User: The target is glycerol-3-phosphate dehydrogenase from Pancrustacea.

Target sequence: MYIRWVQDFGWEMEVAQHLSKSYGDRALAVAKMATMTGKRWPIIGKKIHPEFPYIDAEIRYGVREYACTAIDMIARRLRLAFLNVQAAAEALPVVVDIMAEELNWNEAERKRQIKMANEFLANEMGQMVNRASRDKIPINLSKEEIQTYIKRFQIIDKDRKGFVSINDIRRSLKNYGEEVTGEQLHEILREIDTNMNGQVELDEYLQMMSAIKSGHVAYSRFARMAEMEEEHHERETLKKKITVERSGGGL

Starting minibinder: GEEERRERLRRLVILFQIFIIFMGNDEEDEEFMRAAMRALRRGDFRRMARVTIYRVERMSEENRRALVNFVLRLYGFRSADEFIEFLRRFEQ

Here is the predicted structure of the unmutated complex.
Amino acid sequence: MYIRWVQDFGWEMEVAQHLSKSYGDRALAVAKMATMTGKRWPIIGKKIHPEFPYIDAEIRYGVREYACTAIDMIARRLRLAFLNVQAAAEALPVVVDIMAEELNWNEAERKRQIKMANEFLANEMGQMVNRASRDKIPINLSKEEIQTYIKRFQIIDKDRKGFVSINDIRRSLKNYGEEVTGEQLHEILREIDTNMNGQVELDEYLQMMSAIKSGHVAYSRFARMAEMEEEHHERETLKKKITVERSGGGL
Amino acid sequence: GEEERRERLRRLVILFQIFIIFMGNDEEDEEFMRAAMRALRRGDFRRMARVTIYRVERMSEENRRALVNFVLRLYGFRSADEFIEFLRRFEQ
């Protein structure tokens, strides 16, 4: 039960939740490898990146489970490379430092591991940009702009589901002290994205960004559907007013 | 009514925050996100309007047009200036 970890041992709630969900029965074994943060709160569990719940213990555990390369760690064990390529690159020095200590890598091997992992991450980003550019997306975005928006999409879609959901937006707002209910966000997203159940896929996100940039709201599928949903909302509001008047306020 | 107008303001501020999440944050956007969230938490509609006007007035014309096309047109605003005019009603 990860709640006791937070209360009794000074874990951050999101890290404790992450360990419980990711490791199940092995979560305690992973937690025992964590180090002190040196802070008043959280007391234990040094994160490898400030925006994600992965901690140093997970790197040590992965090595004990026979991870031999930094690429294997960030791509296969933690999946951070697939969640957010930029975050994986930013965490890479910390990951390599821990692996070097566990595997006795000299400085030459550390540099080689960093170089190979960075080349892997660059290749993954390049393939995503090339696919987006070639999949007949009717966009007027440069390859550099597509790369920027892919990075943005990945920050929002932390679980790398391939779509942005209401929960992803709530999580992004939580960083600023969110006080917005899921019901309010659900209504707002439905008005913007009428053909998805509050889910925005990467190609749809790129089409939206392209349409917004060009100012051609009537051209985009999302803009047309948003206009149709606004008309529907107005009709439903009118219907509710008519119903209340007919019922004599008994509702 | 005033309650409906206040709820509309709250929805529009949240929509603006979503726009910023989708389009990317710079330093001024980060300041807006935090100030707007504090105002939302307190139910401070005057401050919601003030921080929003401050941010919109400093946006480029390209970014203002993007904001209109993203959500404001769906709520009946044809320009950023119309949105600012609506917001100014809450400064009193």

Expert: All structures and binding outcomes here come from computer prediction, not from measurement.

User: What happens with Q17W/F22Y/R41E/L74F in the binder?

Expert: This variant is predicted to bind far more weakly than the starting design, which remains the reference. Originally, Q17 rests against target L173, F22 sits among target I156, I169 and Y205, R41 hydrogen-bonds to the backbone of target G177, and L74 meets target A226 and E227. The variant cannot be placed reliably, so its contacts are unknown. Larger rings may crowd the interface, but no single swap can be blamed.

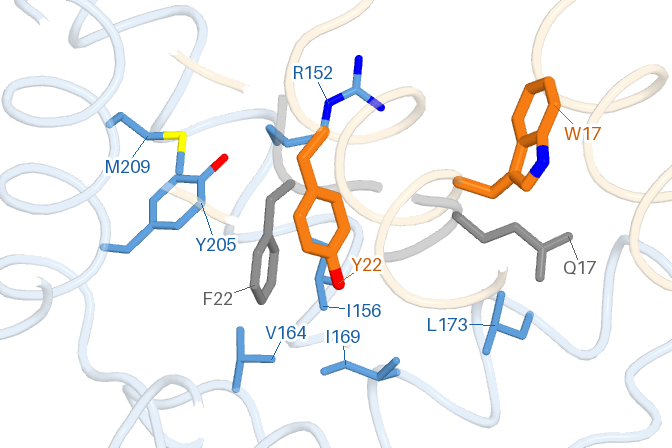
F22Y and Q17W on the earlier pose near target I156, I169, L173 and Y205, with old side chains gray, new ones orange and target residues blue. In every panel, a dashed line is a polar contact in that particular model; some don't hold up in repeat predictions, and the text doesn't count them.

User: What about L74E alone?

Expert: A much weaker binder is expected, with no dependable pose. The swap puts a negative charge on a binder loop where leucine lies against target A226 and E227. Losing that nonpolar contact and facing the target's glutamates could both be costly.

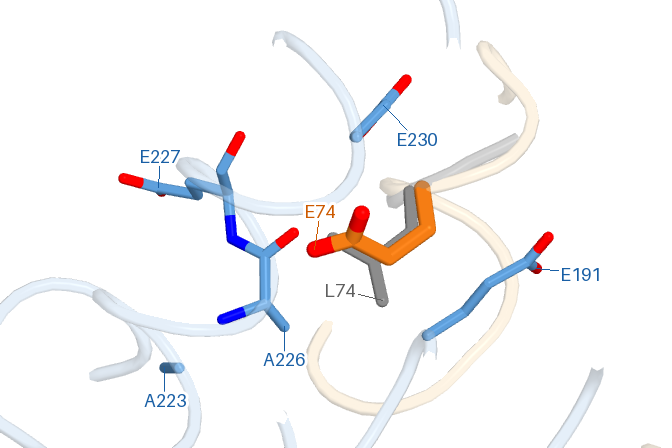
L74E overlaid on the earlier pose, with target E191, A226, E227 and E230.

User: And L15I?

Expert: It is predicted to bind far more weakly. L15, on the binder's first helix, nestles against target I188 and I192, whereas the variant finds no convincing position. Isoleucine is just as greasy but branches closer to the backbone, which suggests that shape matters here.

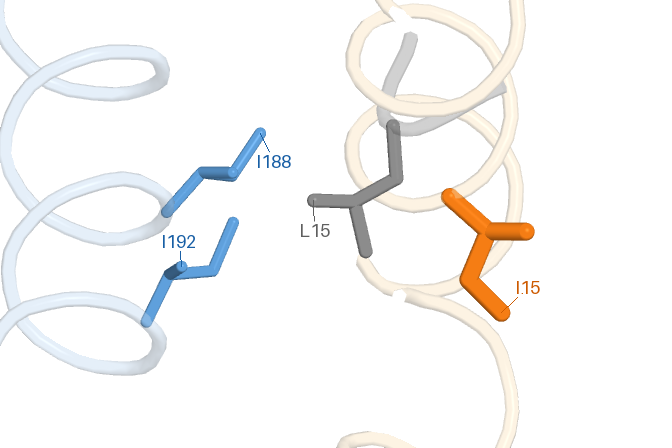
L15I overlaid on the earlier pose, beside target I188 and I192.

User: How does I14Y/L15V/I21V/Y75F fare?

Expert: The prediction is for much weaker binding, and the pose is unresolved. In the reference, I14 and L15 share target I188, I21 touches target I156, S172 and L173, and Y75 hydrogen-bonds to target E191. The valines shorten two packing side chains, and phenylalanine lacks the hydroxyl for that bond. Valine at 15 also branches early like isoleucine, though its own effect is not isolated.

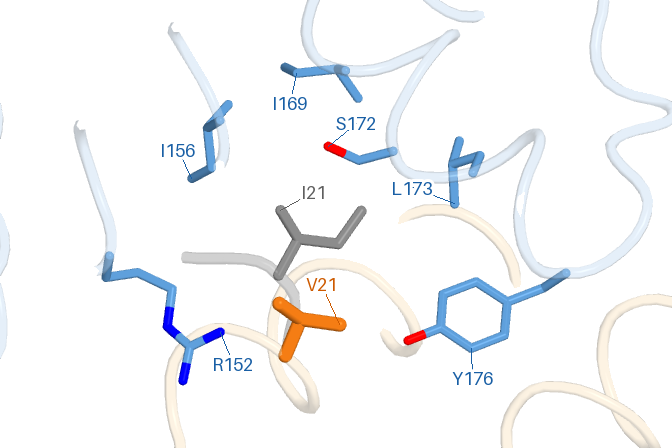
I21V overlaid on the earlier pose, near target I156, S172 and L173.

User: What does M33L/A66M/F70E do?

Expert: It is expected to be a far weaker binder, so the starting design is still the reference. There, M33 leans on target Y176, A66 grazes target I212, and F70 covers target I192, M208 and I212. A charge on that oily patch is a plausible problem, but with three swaps and no trustworthy pose, this is only an inference.

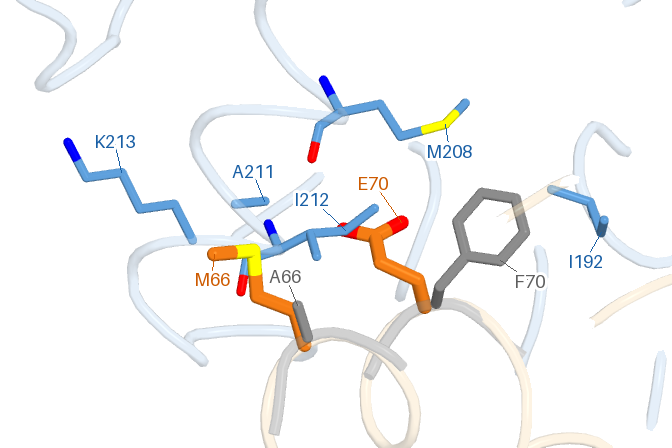
F70E and A66M overlaid on the earlier pose, with target I192, M208 and I212.

User: What comes of Q17M?

Expert: This variant is predicted to bind more tightly and becomes the reference. Both side chains contact target L173, but methionine replaces a polar amide with a nonpolar end that probably suits leucine better. The pose also shifts: binder M37 gains target V180, while binder N69 loses target V217.

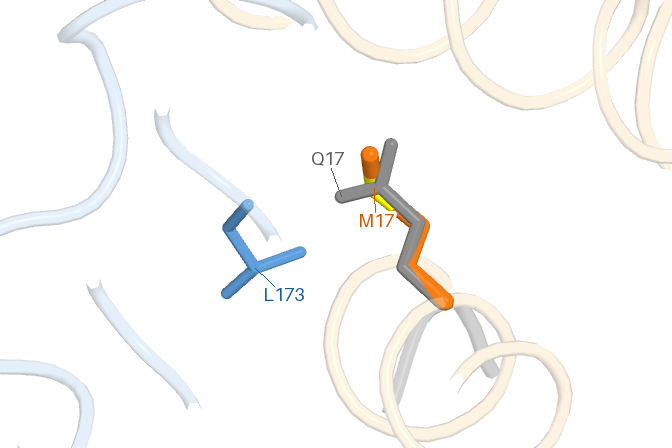
Q17M beside target L173.

User: On that background, how does F22M/D26P/R34Y/V71S do?

Expert: It is expected to be a stronger binder, and all four swaps carry forward. M22 keeps the packing and backbone hydrogen bond with target Y205, but gives up phenylalanine's contacts with target I156, I169 and M208. P26, early in the second helix, meets target R152, where aspartate had no lasting partner. Y34 lies against target Y176 as arginine did, and position 71 stays off the interface.

As the pose moves, binder R11 gains target I188 and binder E30 loses its hydrogen bond and packing with target Y176. Proline may steady the start of its helix, but the credit belongs to the group.

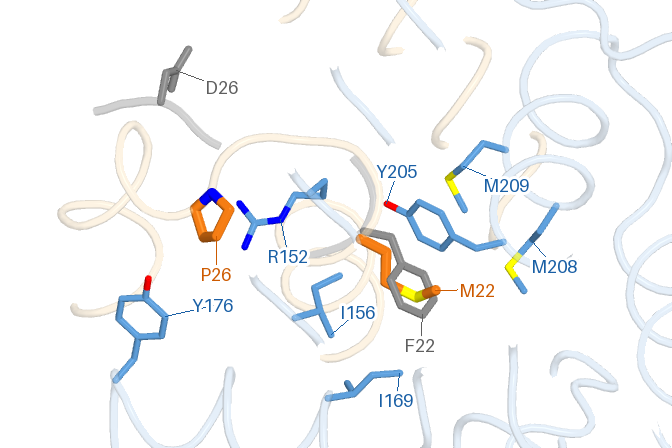
F22M and D26P, with target R152, I169, Y176 and Y205.

User: And I21V/E30N/L40A/R41K?

Expert: Weaker binding is predicted, so the reference stands. V21 keeps target I156 and S172 but no longer reaches target L173, which binder M17 also loses. A40 drops a faint contact with target E179. In return, N30 hydrogen-bonds to target Y176 and K41 settles against target E178. Uncovering L173 may outweigh these and other gains, although the swaps are not separated.

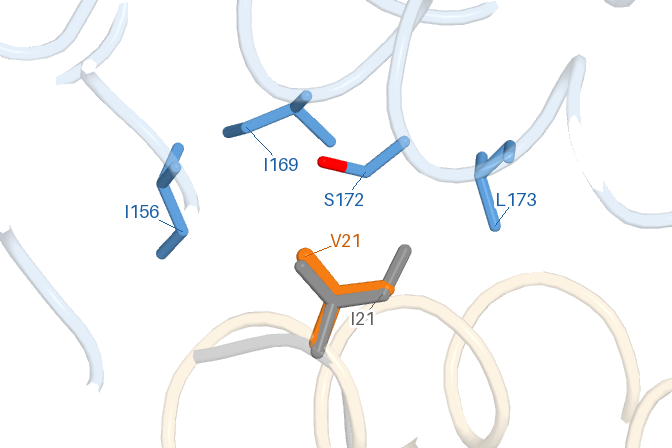
I21V with target I156, I169, S172 and L173.

User: What about E30R?

Expert: Predicted binding is about the same, and the swap is not kept. E30 only brushes target Y176, and R30 has no steady partner, though binder L40 now sits against target E179. Tolerating a charge reversal suggests that this side chain contributes little in this pose.

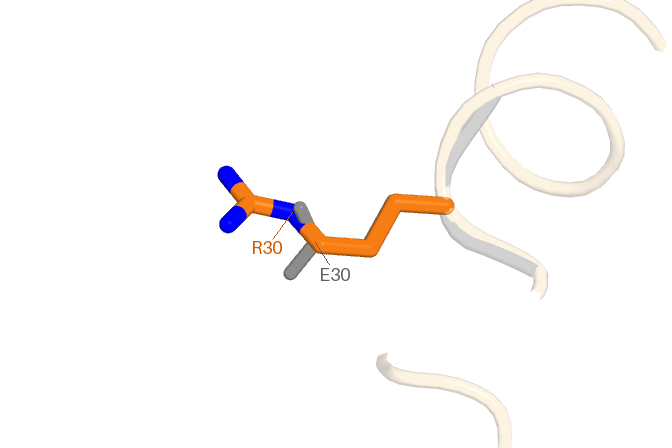
E30R, with the old binder overlaid on the new pose and no target residue close enough to draw.

User: What happens with M17Q/M22F/L74G?

Expert: This one is expected to be a much weaker binder, with no reliable placement. It undoes the methionines facing target L173 and Y205 and removes the side chain of L74, which now rests on target I192. Q17 and F22 both allow a pose in the starting design, making glycine a suspect, but their effects could differ in this background.

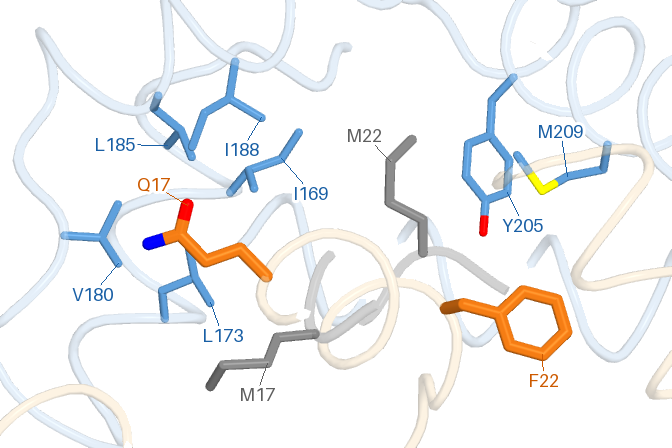
M22F and M17Q overlaid on the earlier pose, near target I169, L173 and Y205.

User: How about I21V/Y34Q/L40A/F70R?

Expert: The variant is predicted to bind far more weakly, and its pose is uncertain. It shortens I21, removes the Y34 ring from target Y176, trims L40 near target E179 and puts a charge where F70 lightly touches target I192, I212 and A218. Both variants with a charge at 70 lose their pose, hinting at a nonpolar preference, though each carries other swaps.

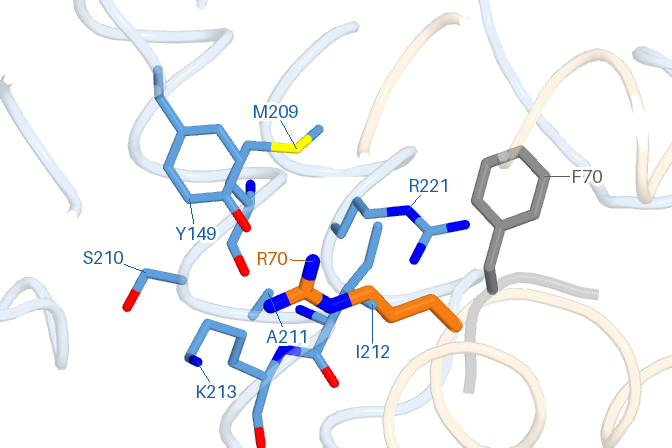
F70R overlaid on the earlier pose, near target M209, I212, K213 and R221.

User: What does F32Y/A66D/F86W do?

Expert: Tighter binding is predicted, making this the new reference. A66, on the fourth helix, only skims target I212, whereas D66 forms a salt bridge with target K213. Positions 32 and 86 have no steady target contact before or after. Binder E30 and L40 also pick up target Y176 and E179. The charge pair is the most visible explanation, but the aromatic swaps could act through the binder's fold.

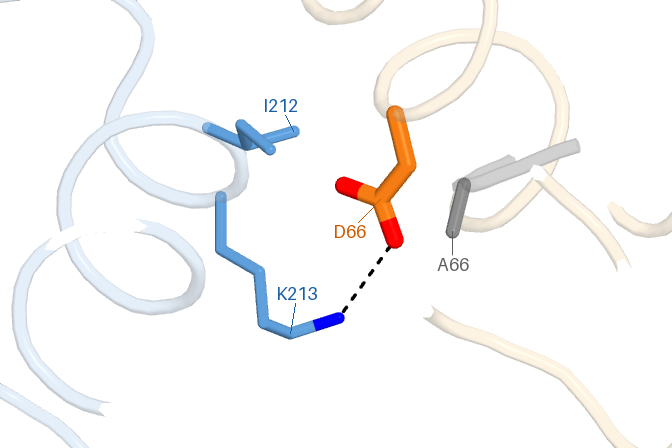
A66D with target I212 and K213.

User: And I20L?

Expert: It is expected to be a weaker binder and is set aside. Neither side chain holds a contact with the target, so the effect is presumably indirect. Binder P26 and E30 both lose target Y176, while binder M22 gains target M196. The swap may alter how the binder's helices sit together.

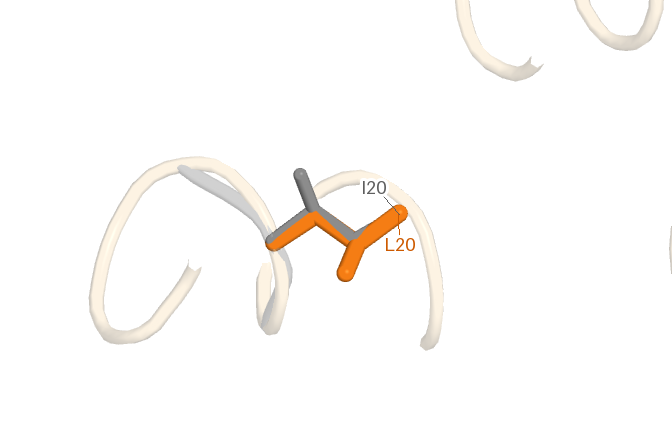
I20L, with no target residue close enough to draw.

User: How does R41F/D66W/N69V fare?

Expert: It is predicted to bind much more weakly than the reference. F41 touches target E179 as arginine does. W66 trades the salt bridge with target K213 for packing on target I212 and V217, and V69 meets V217 but loses asparagine's hydrogen bond to the I212 backbone. The pose shifts, and binder M22 loses its packing on target Y205, as does binder P26 on target R152 and Y176. The added greasy contacts apparently cannot make up for these losses.

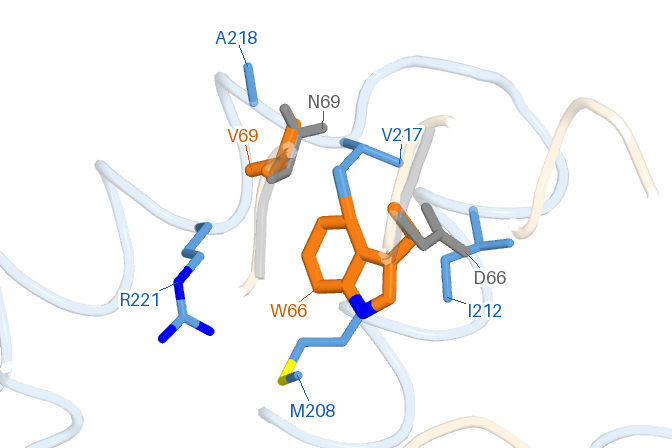
N69V and D66W near target I212 and V217, with the old binder overlaid on the new pose.

User: What about M22F by itself?

Expert: A weaker binder is expected, so methionine stays. Both residues contact target I169 and Y205 and keep the backbone hydrogen bond. Phenylalanine adds target I156 and M208, and binder M23 gains target K213, while binder E30 loses target Y176. The contacts do not clearly explain the result, though flexible methionine may fit this site better than a rigid ring.

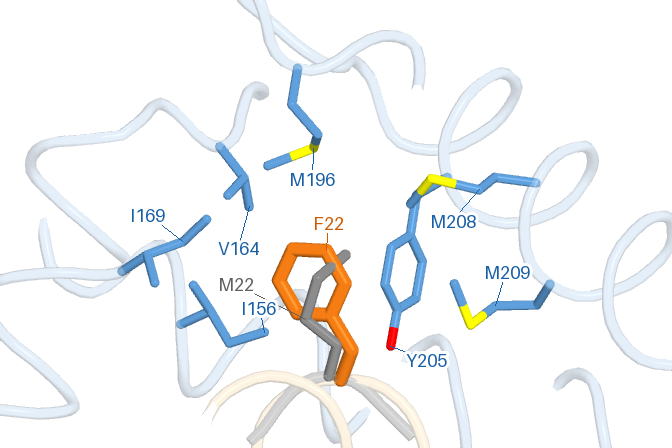
M22F among target I156, I169, Y205 and M208.

User: Which design is best overall?

Expert: The one carrying Q17M/F22M/D26P/F32Y/R34Y/A66D/V71S/F86W. It has a confidently modelled interface and is predicted to bind far more tightly than the starting design.

Its sequence: GEEERRERLRRLVILFMIFIIMMGNPEEDEEYMYAAMRALRRGDFRRMARVTIYRVERMSEENRRDLVNFSLRLYGFRSADEFIEWLRRFEQ

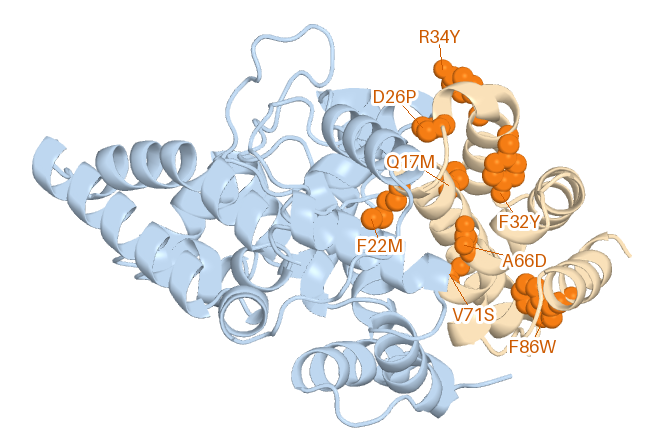
The whole final complex, with the target pale blue, the binder pale orange and side chains that differ from the start as orange spheres.

User: What does this target want from a binder?

Expert: The predictions favor a well-fitted nonpolar face on the first helix. Single swaps support leucine at 15 against target I188 and I192, methionine at 17 against target L173, and methionine at 22 against target I169 and Y205. Binder I14, I18 and I21 fill out this face, while P26, M33, Y34 and M37 surround target Y176. Binder F70 and L74 give nonpolar cover to target I212 and I192.

Around that core, the favored design has polar partners: binder R11 for target E187 and E191, Y75 for target E191, E62 and D66 for target K213, and N69 for the backbone of target I212. No single swap tests these.

The predictions argue against isoleucine at 15, leucine at 20, phenylalanine at 22 and glutamate at 74. Less certainly, since the evidence comes from combined swaps, they disfavor shortening I21, placing a charge at 70, and replacing the polar residues at 66 and 69 with greasy ones.